Design review of a minibinder against an Akkermansiaceae DUF469 protein

The target is a DUF469 family protein from Akkermansiaceae, or possibly one domain of it.

Target sequence: MKKRLRKKYRVGEFKELCFEFSFDYKGDVAAPECEQFLHAFVEECIEANGLDCEGNITDDSCNIIAKAVDPTQTSEAQRQAVKSWLEARSDVELKSFGELQDAWYASC

Starting binder sequence: QLFFSFQINPETGKYRGHFSSLAGASKEQKKKFLKRYKKKFEEFKKAAEESGMASDEKIKKIIKKQEEMFEKLEKELKSQ

Backbone model:
């Protein structure tokens, strides 16, 4: 397949990777402490590892999709760094942690 | 940089927060994000008013926080 078509269809070297995960936040979602947690998560876990994310948080779950700032470069090392950060937190319980997957066809 | 918004499910009364990292986002991506979440926020305010929840202090606090976040993002976009 020609380079232009690989770029258009996001395959080969242009394949974009993301990973999905979910956890329970043990605090009250409506309390100001939740915002402090989300700031720490985004700054220390996501952005510190060269990632971006989008997610939702409810009383029942927190669901996130993450990818590198250049999503063709999303790596297993970045995925493991996120997992380790979450496992070190006392205010979360990890529920699922997905493999690297094609971001173009991800459900989120 | 964290952006977040909260919504209420009108059938269950449960809160749902939406958030994203904006560090890698272009000015145009930030504008799209802002437009999308402002639309969702107006829907939330309308639902709160229709359900009688707009006078609830917890709901007022959520609305105030959300307005502050939109103002901060809008100010950031204007300074670019």
């Amino acid at each position: 397949m020609k380079k232009r078509l690989r770029k258009k269809y996001r395959v080969g070297e242009f394949k974009e990777l993301c990973f999905e995960f979910s956890f329970d936040y043990k605090g009250d979602v409506a309390a100001p402490e939740c915002e402090q947690f989300l700031h720490a998560f985004v700054e220390e876990c996501i952005e510190a590892n060269g990632l971006d994310c989008e997610g939702n948080i409810t009383d029942d779950s927190c669901n996130i999709i993450a990818k590198a700032v250049d999503p063709t470069q999303t790596s297993e090392a970045q995925r493991q760094a996120v997992k380790s950060w979450l496992e070190a937190r006392s205010d979360v319980e990890l529920k699922s942690f997905g493999e690297l997957q094609d971001a173009w066809y991800a459900s989120c | 940089q964290l952006f977040f918004s909260f919504q209420i499910n009108p059938e269950t009364g449960k809160y749902r927060g939406h958030f994203s990292s904006l560090a890698g986002a272009s000015k145009e991506q930030k504008k799209k994000f802002l437009k999308r979440y402002k639309k969702k926020f107006e829907e939330f305010k309308k639902a709160a008013e229709e359900s009688g929840m707009a006078s609830d202090e917890k709901i007022k606090k959520i609305i105030k926080k959300q307005e502050e976040m939109f103002e901060k993002l809008e100010k950031e976009l204007k300074s670019q």

All structures here are computed, and every effect on binding is judged from those models rather than measured.

The first mutant is F19Y, in the binder's second strand. The starting design, our initial reference, has no reliable docked position, so F19 has no assignable contacts. With F19Y, predicted binding comes out weaker than for the reference. The mutant's placement is also uncertain, leaving the cost of the hydroxyl unexplained.

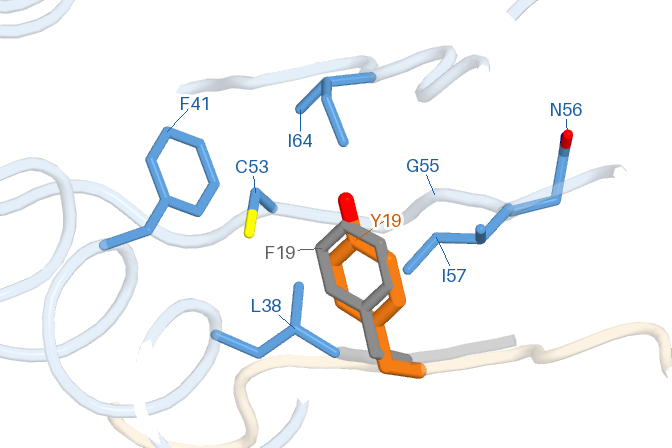
F19Y near target L38, F41 and I57, with the old side chain gray, the new one orange and target residues blue. Each close-up shows one of several predicted models, with close polar atoms joined by dashes; only those that persist from model to model count as bonds in the text.

H18R changes the neighboring residue, whose partners are likewise unknown. Computed for H18R: weaker binding to the target. The complex remains too uncertain to suggest why.

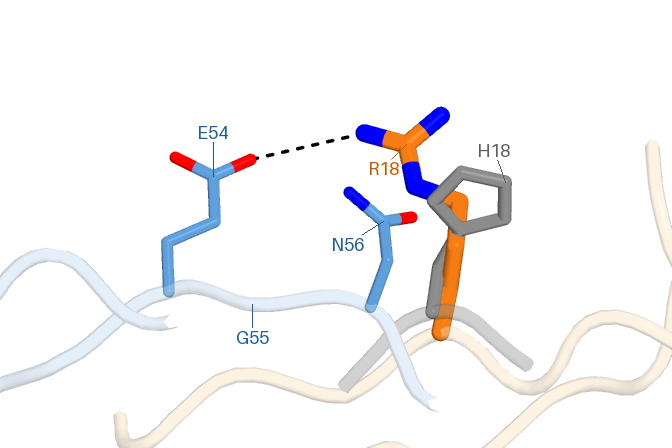
H18R with target E54, G55 and N56.

S21R replaces a small polar residue on the same strand, again without known contacts. The predicted outcome for engagement of the target is a loss. No dependable binding mode emerges, and the starting design stays the reference.

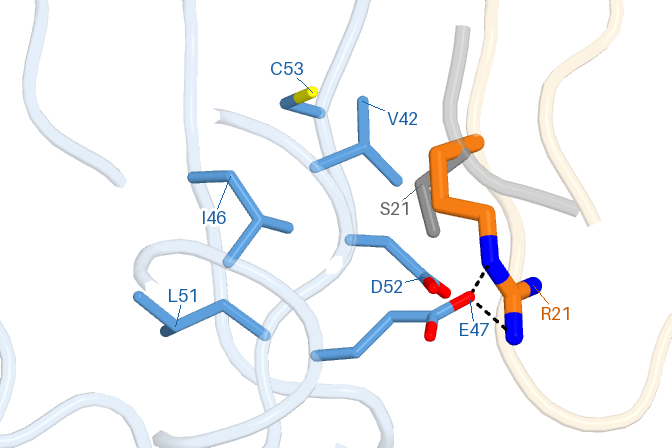
S21R with target V42, I46, E47 and C53.

G17M adds a side chain to a glycine in that strand, which also has no established partners. As a result, predicted affinity increases greatly. The binder now docks convincingly, with M17 against target C34 and its backbone hydrogen-bonded to that of target I57. Methionine probably supplies hydrophobic contact while steadying a strand that can pair with the target's own. This mutant becomes the reference.

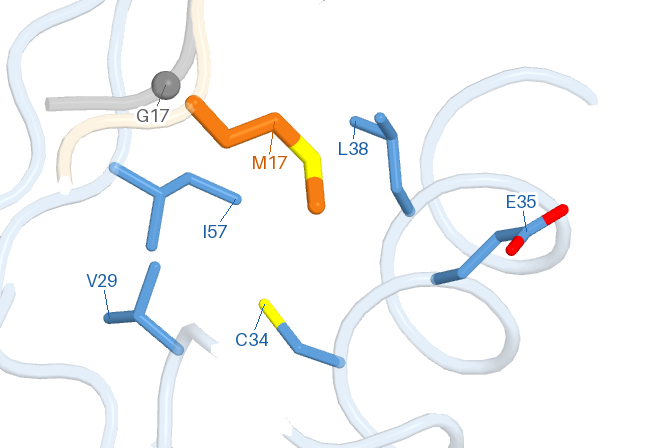
G17M with target V29, C34, E35, L38 and I57.

S21G removes a side chain that now touches target V42 and hydrogen-bonds to target E47, while its backbone pairs with target C53. With S21G, modelled binding comes out weaker than for the reference. Only the backbone bond survives, and binder F4 loses target L38. Since arginine also fared poorly, albeit before docking was reliable, a small hydrogen-bonding side chain seems to suit this site.

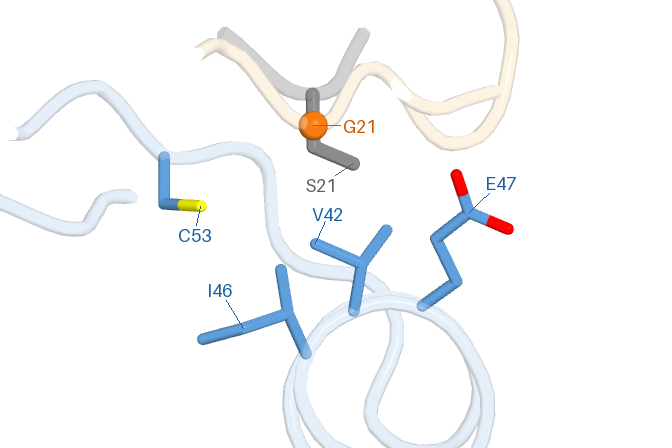
S21G with target V42, I46, E47 and C53.

F6I, in the first strand, replaces a ring resting against target V29. Computed for F6I: much weaker binding. Isoleucine makes no persistent target contact, and binder F4 leaves target L38, although binder K65 gains contact with target E35. The shorter, branched side chain probably cannot span the gap to the target's loop.

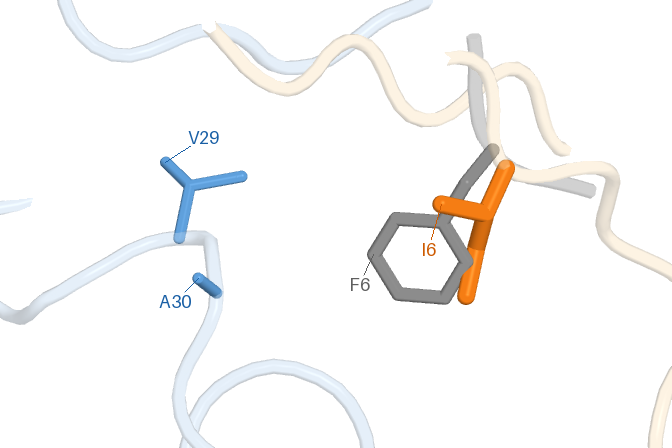
F6I with target V29 and A30.

K58H, in the second helix, changes a lysine that forms a salt bridge with target D28 and lies against target A30. The predicted outcome is a large loss of engagement. Histidine hydrogen-bonds to the A30 backbone, but the salt bridge is gone. Binder F4, F19 and S21 lose contact with target L38, I57 and V42 respectively, while binder M17 gains side-chain contact with I57. Lysine's reach and charge may help hold the whole binder in position.

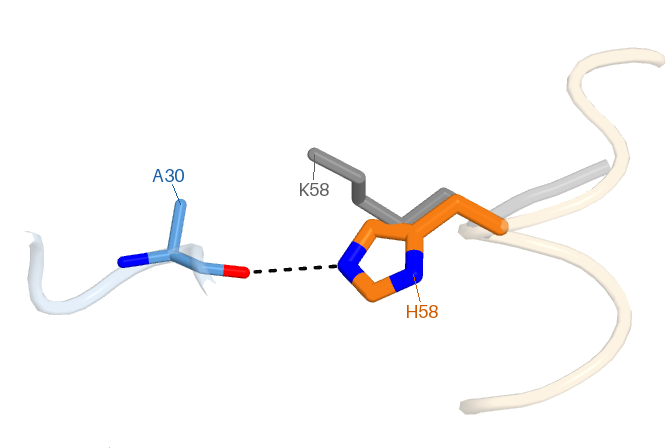
K58H with target A30, the old binder overlaid on the new pose.

I62Y, a turn along that helix, enlarges a residue that only grazes target A30. As a result, expected affinity decreases sharply. The binder no longer docks reliably, perhaps because there is too little room for the ring.

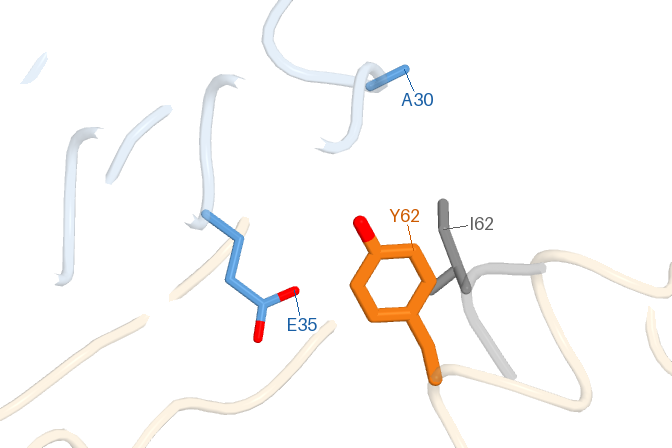
I62Y with target A30 and E35.

A23L sits in the loop after the second strand, where alanine touches target E47 and its backbone hydrogen-bonds to target D52. With A23L, predicted binding comes out stronger than for the reference. Leucine keeps both interactions and reaches target G50 and V69, so the longer side chain may cover this edge of the site better. The change is carried forward.

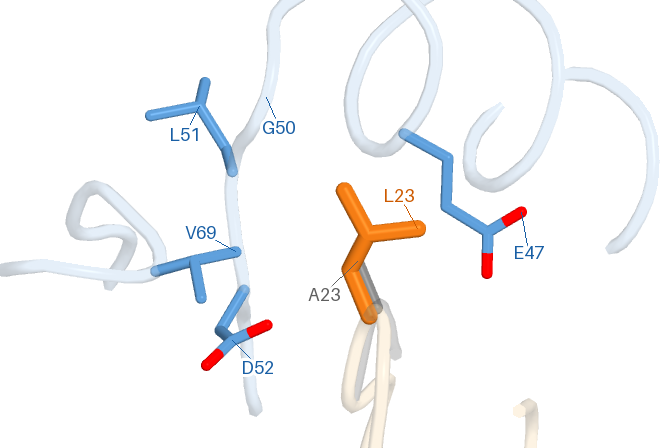
A23L with target E47, G50, L51, D52 and V69.

The next mutant is F6Y/H18K/K61R/K65R. In the reference, F6 only brushes target V29, H18 skims target G55 and N56, K61 has no lasting partner, and K65 forms a salt bridge with target E35. Computed for the combination: tighter binding. Y6 lies against E35 and hydrogen-bonds to it and to the V29 backbone. R65 keeps the salt bridge, contacts target P32 and E35, and hydrogen-bonds to the target's A30 backbone. K18 and R61 remain largely unengaged. The new polar contacts are a plausible cause, but no change is isolated, and all four enter the reference.

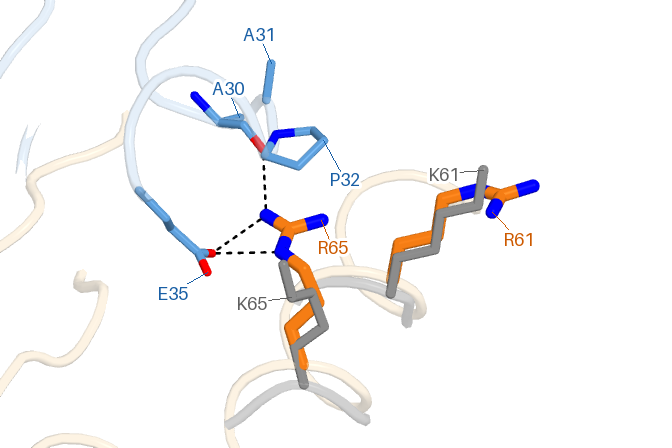
K65R and K61R with target A30, A31, P32 and E35.

Y6F/L22K/L23H/I62L alters the tyrosine bonded to target V29 and E35, a leucine marginally near target E47 and D52, the leucine covering target E47, G50 and V69, and the isoleucine against target A30. The predicted outcome for engagement is a loss. K22 gains a salt bridge with D52 and L62 keeps A30, but F6 loses the hydrogen bonds, H23 misses G50, and binder R65 fits less closely against E35. The missing hydroxyl is a reasonable suspect, though the changes cannot be separated.

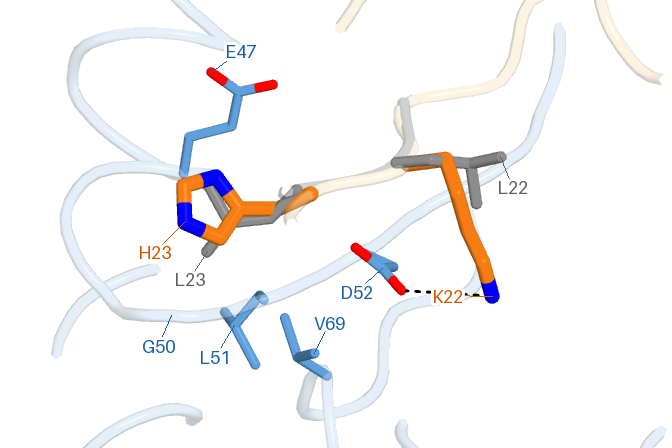
L23H and L22K with target E47, G50, L51, D52 and V69.

L2D/F4Y/Y6H/F19L involves both strands. L2 contacts target L38, H39 and V42, F4 contacts target E35 and L38, and Y6 bonds to target V29 and E35. F19 nestles among target L38, F41, C53, G55, N56, I57 and I64, pairing its backbone with G55. As a result of these changes, predicted affinity falls steeply. No credible complex remains. Putting a charge against a hydrophobic helix face and shrinking F19 could both contribute.

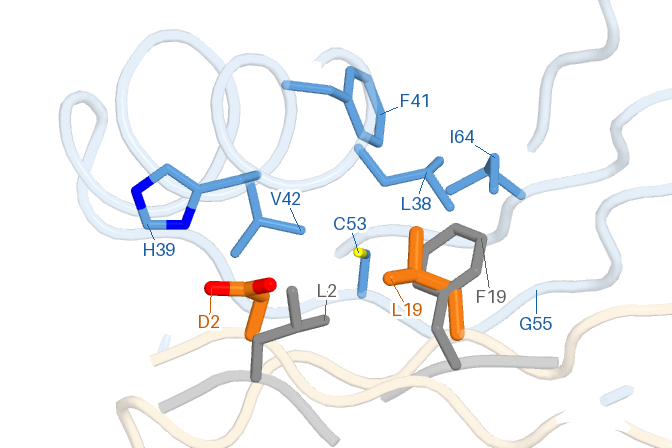
F19L and L2D with target L38, H39, F41, V42, C53, G55 and I64.

F19K changes only the phenylalanine in that largely nonpolar pocket. With F19K, modelled binding comes out far weaker than for the reference. Docking again becomes unreliable, probably because burying a charge there is costly. Tyrosine and leucine also appeared only in poorer mutants, consistent with a preference for a large, wholly nonpolar ring.

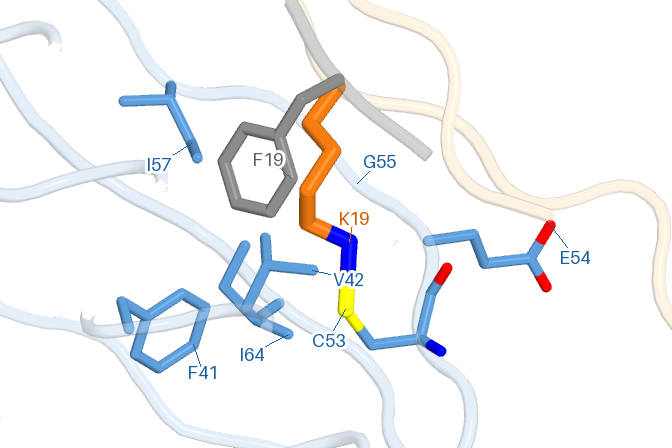
F19K with target F41, V42, C53, G55, I57 and I64.

L23E puts an acid in place of the leucine touching target E47, G50 and V69. Computed for L23E: essentially unaltered binding. The side-chain contacts disappear, as does the bond from binder S21 to E47, but the backbone bond to target D52 persists and binder G24 adds another. That may compensate, and it suggests that leucine's particular contacts are dispensable. The reference keeps L23.

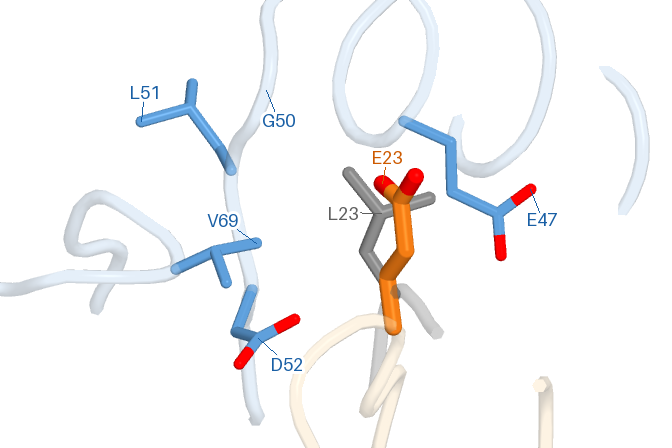
L23E with target E47, G50, L51, D52 and V69.

R65M replaces the arginine that bonds to the target's A30 backbone, touches target P32 and forms a salt bridge with target E35. The predicted outcome for engagement is an improvement. M65 lies against E35, and binder R61 takes over the former arginine's interactions, while binder K58 loses contact with A30. The gain probably comes from this division of labor, with one residue supplying charge and the other nonpolar contact. This mutant becomes the reference.

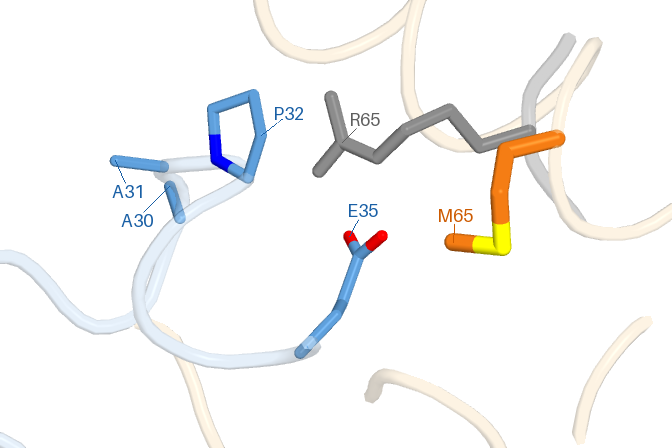
R65M with target A30, A31, P32 and E35.

In Q1P/K14M/R16F/R61E, the original Q1 has a backbone bond to target E47, K14 forms a salt bridge with target D60, R16 rests on target N56 and T58, and R61 engages target A30, P32 and E35. As a result of the changes, expected affinity drops greatly. The Q1 bond and both salt bridges vanish, F16 retains only T58, and E61 has no stable partner. Binder M17 also leaves target C34 and E35. Removing positive charge beside an acidic surface is a likely cause, though no single change can be blamed.

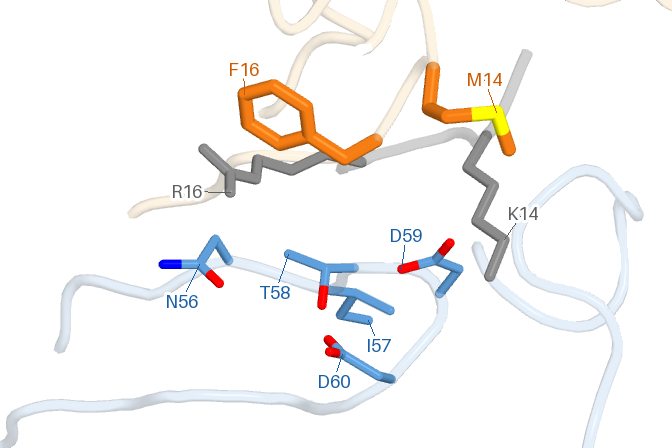
R16F and K14M with target N56, I57, T58, D59 and D60.

M65A shortens the methionine lying against target E35. With M65A, predicted binding comes out weaker than for the reference. Alanine scarcely reaches E35, binder Y6 loses target V29, and binder F4 loses target L38, despite added contacts at binder G24 and K58. Methionine's bulk seems to support the neighboring interactions.

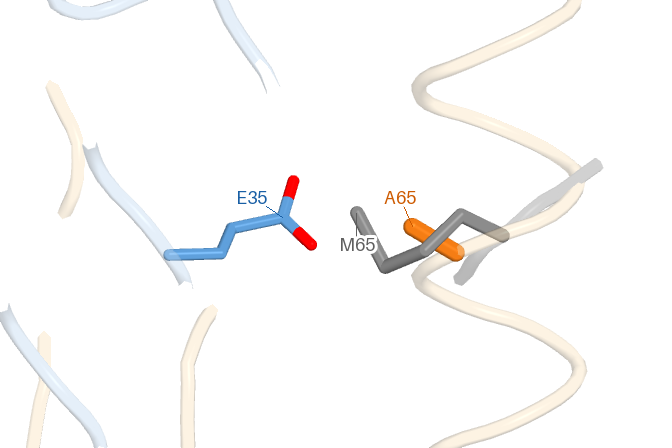
M65A with target E35.

The best design overall is the R65M mutant, which differs from the start by F6Y/G17M/H18K/A23L/K61R/K65M. It has a confidently modelled interface and is predicted to bind far better than the start.

Final binder sequence: QLFFSYQINPETGKYRMKFSSLLGASKEQKKKFLKRYKKKFEEFKKAAEESGMASDEKIKRIIKMQEEMFEKLEKELKSQ

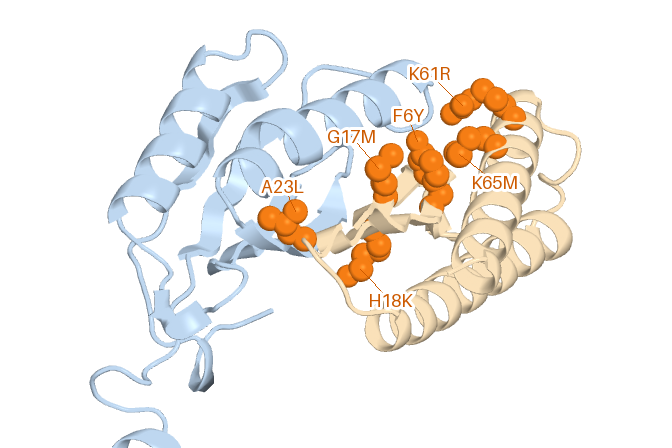
The final complex, with the target pale blue, the binder pale orange and side chains that differ from the start as orange spheres.

The predictions favor a binder strand that pairs through positions 17, 19 and 21 with target I57, G55 and C53. On the binder, they favor methionine at 17, phenylalanine in the pocket at 19 and serine at 21, with nonpolar L2 and F4 against the target's helix. Position 6 appears to need an aromatic ring, with tyrosine adding hydrogen bonds, and position 65 suits methionine when R61 is available to pair with target E35. Binder K58 and K14 meet target D28 and D60, though only K58 was tested alone. Position 23 accepts leucine or glutamate. The models argue against charge at 19, a bulky ring at 62, shorter side chains at 6, 21 or 65, and stripping away the positive charges that face the target's acidic residues.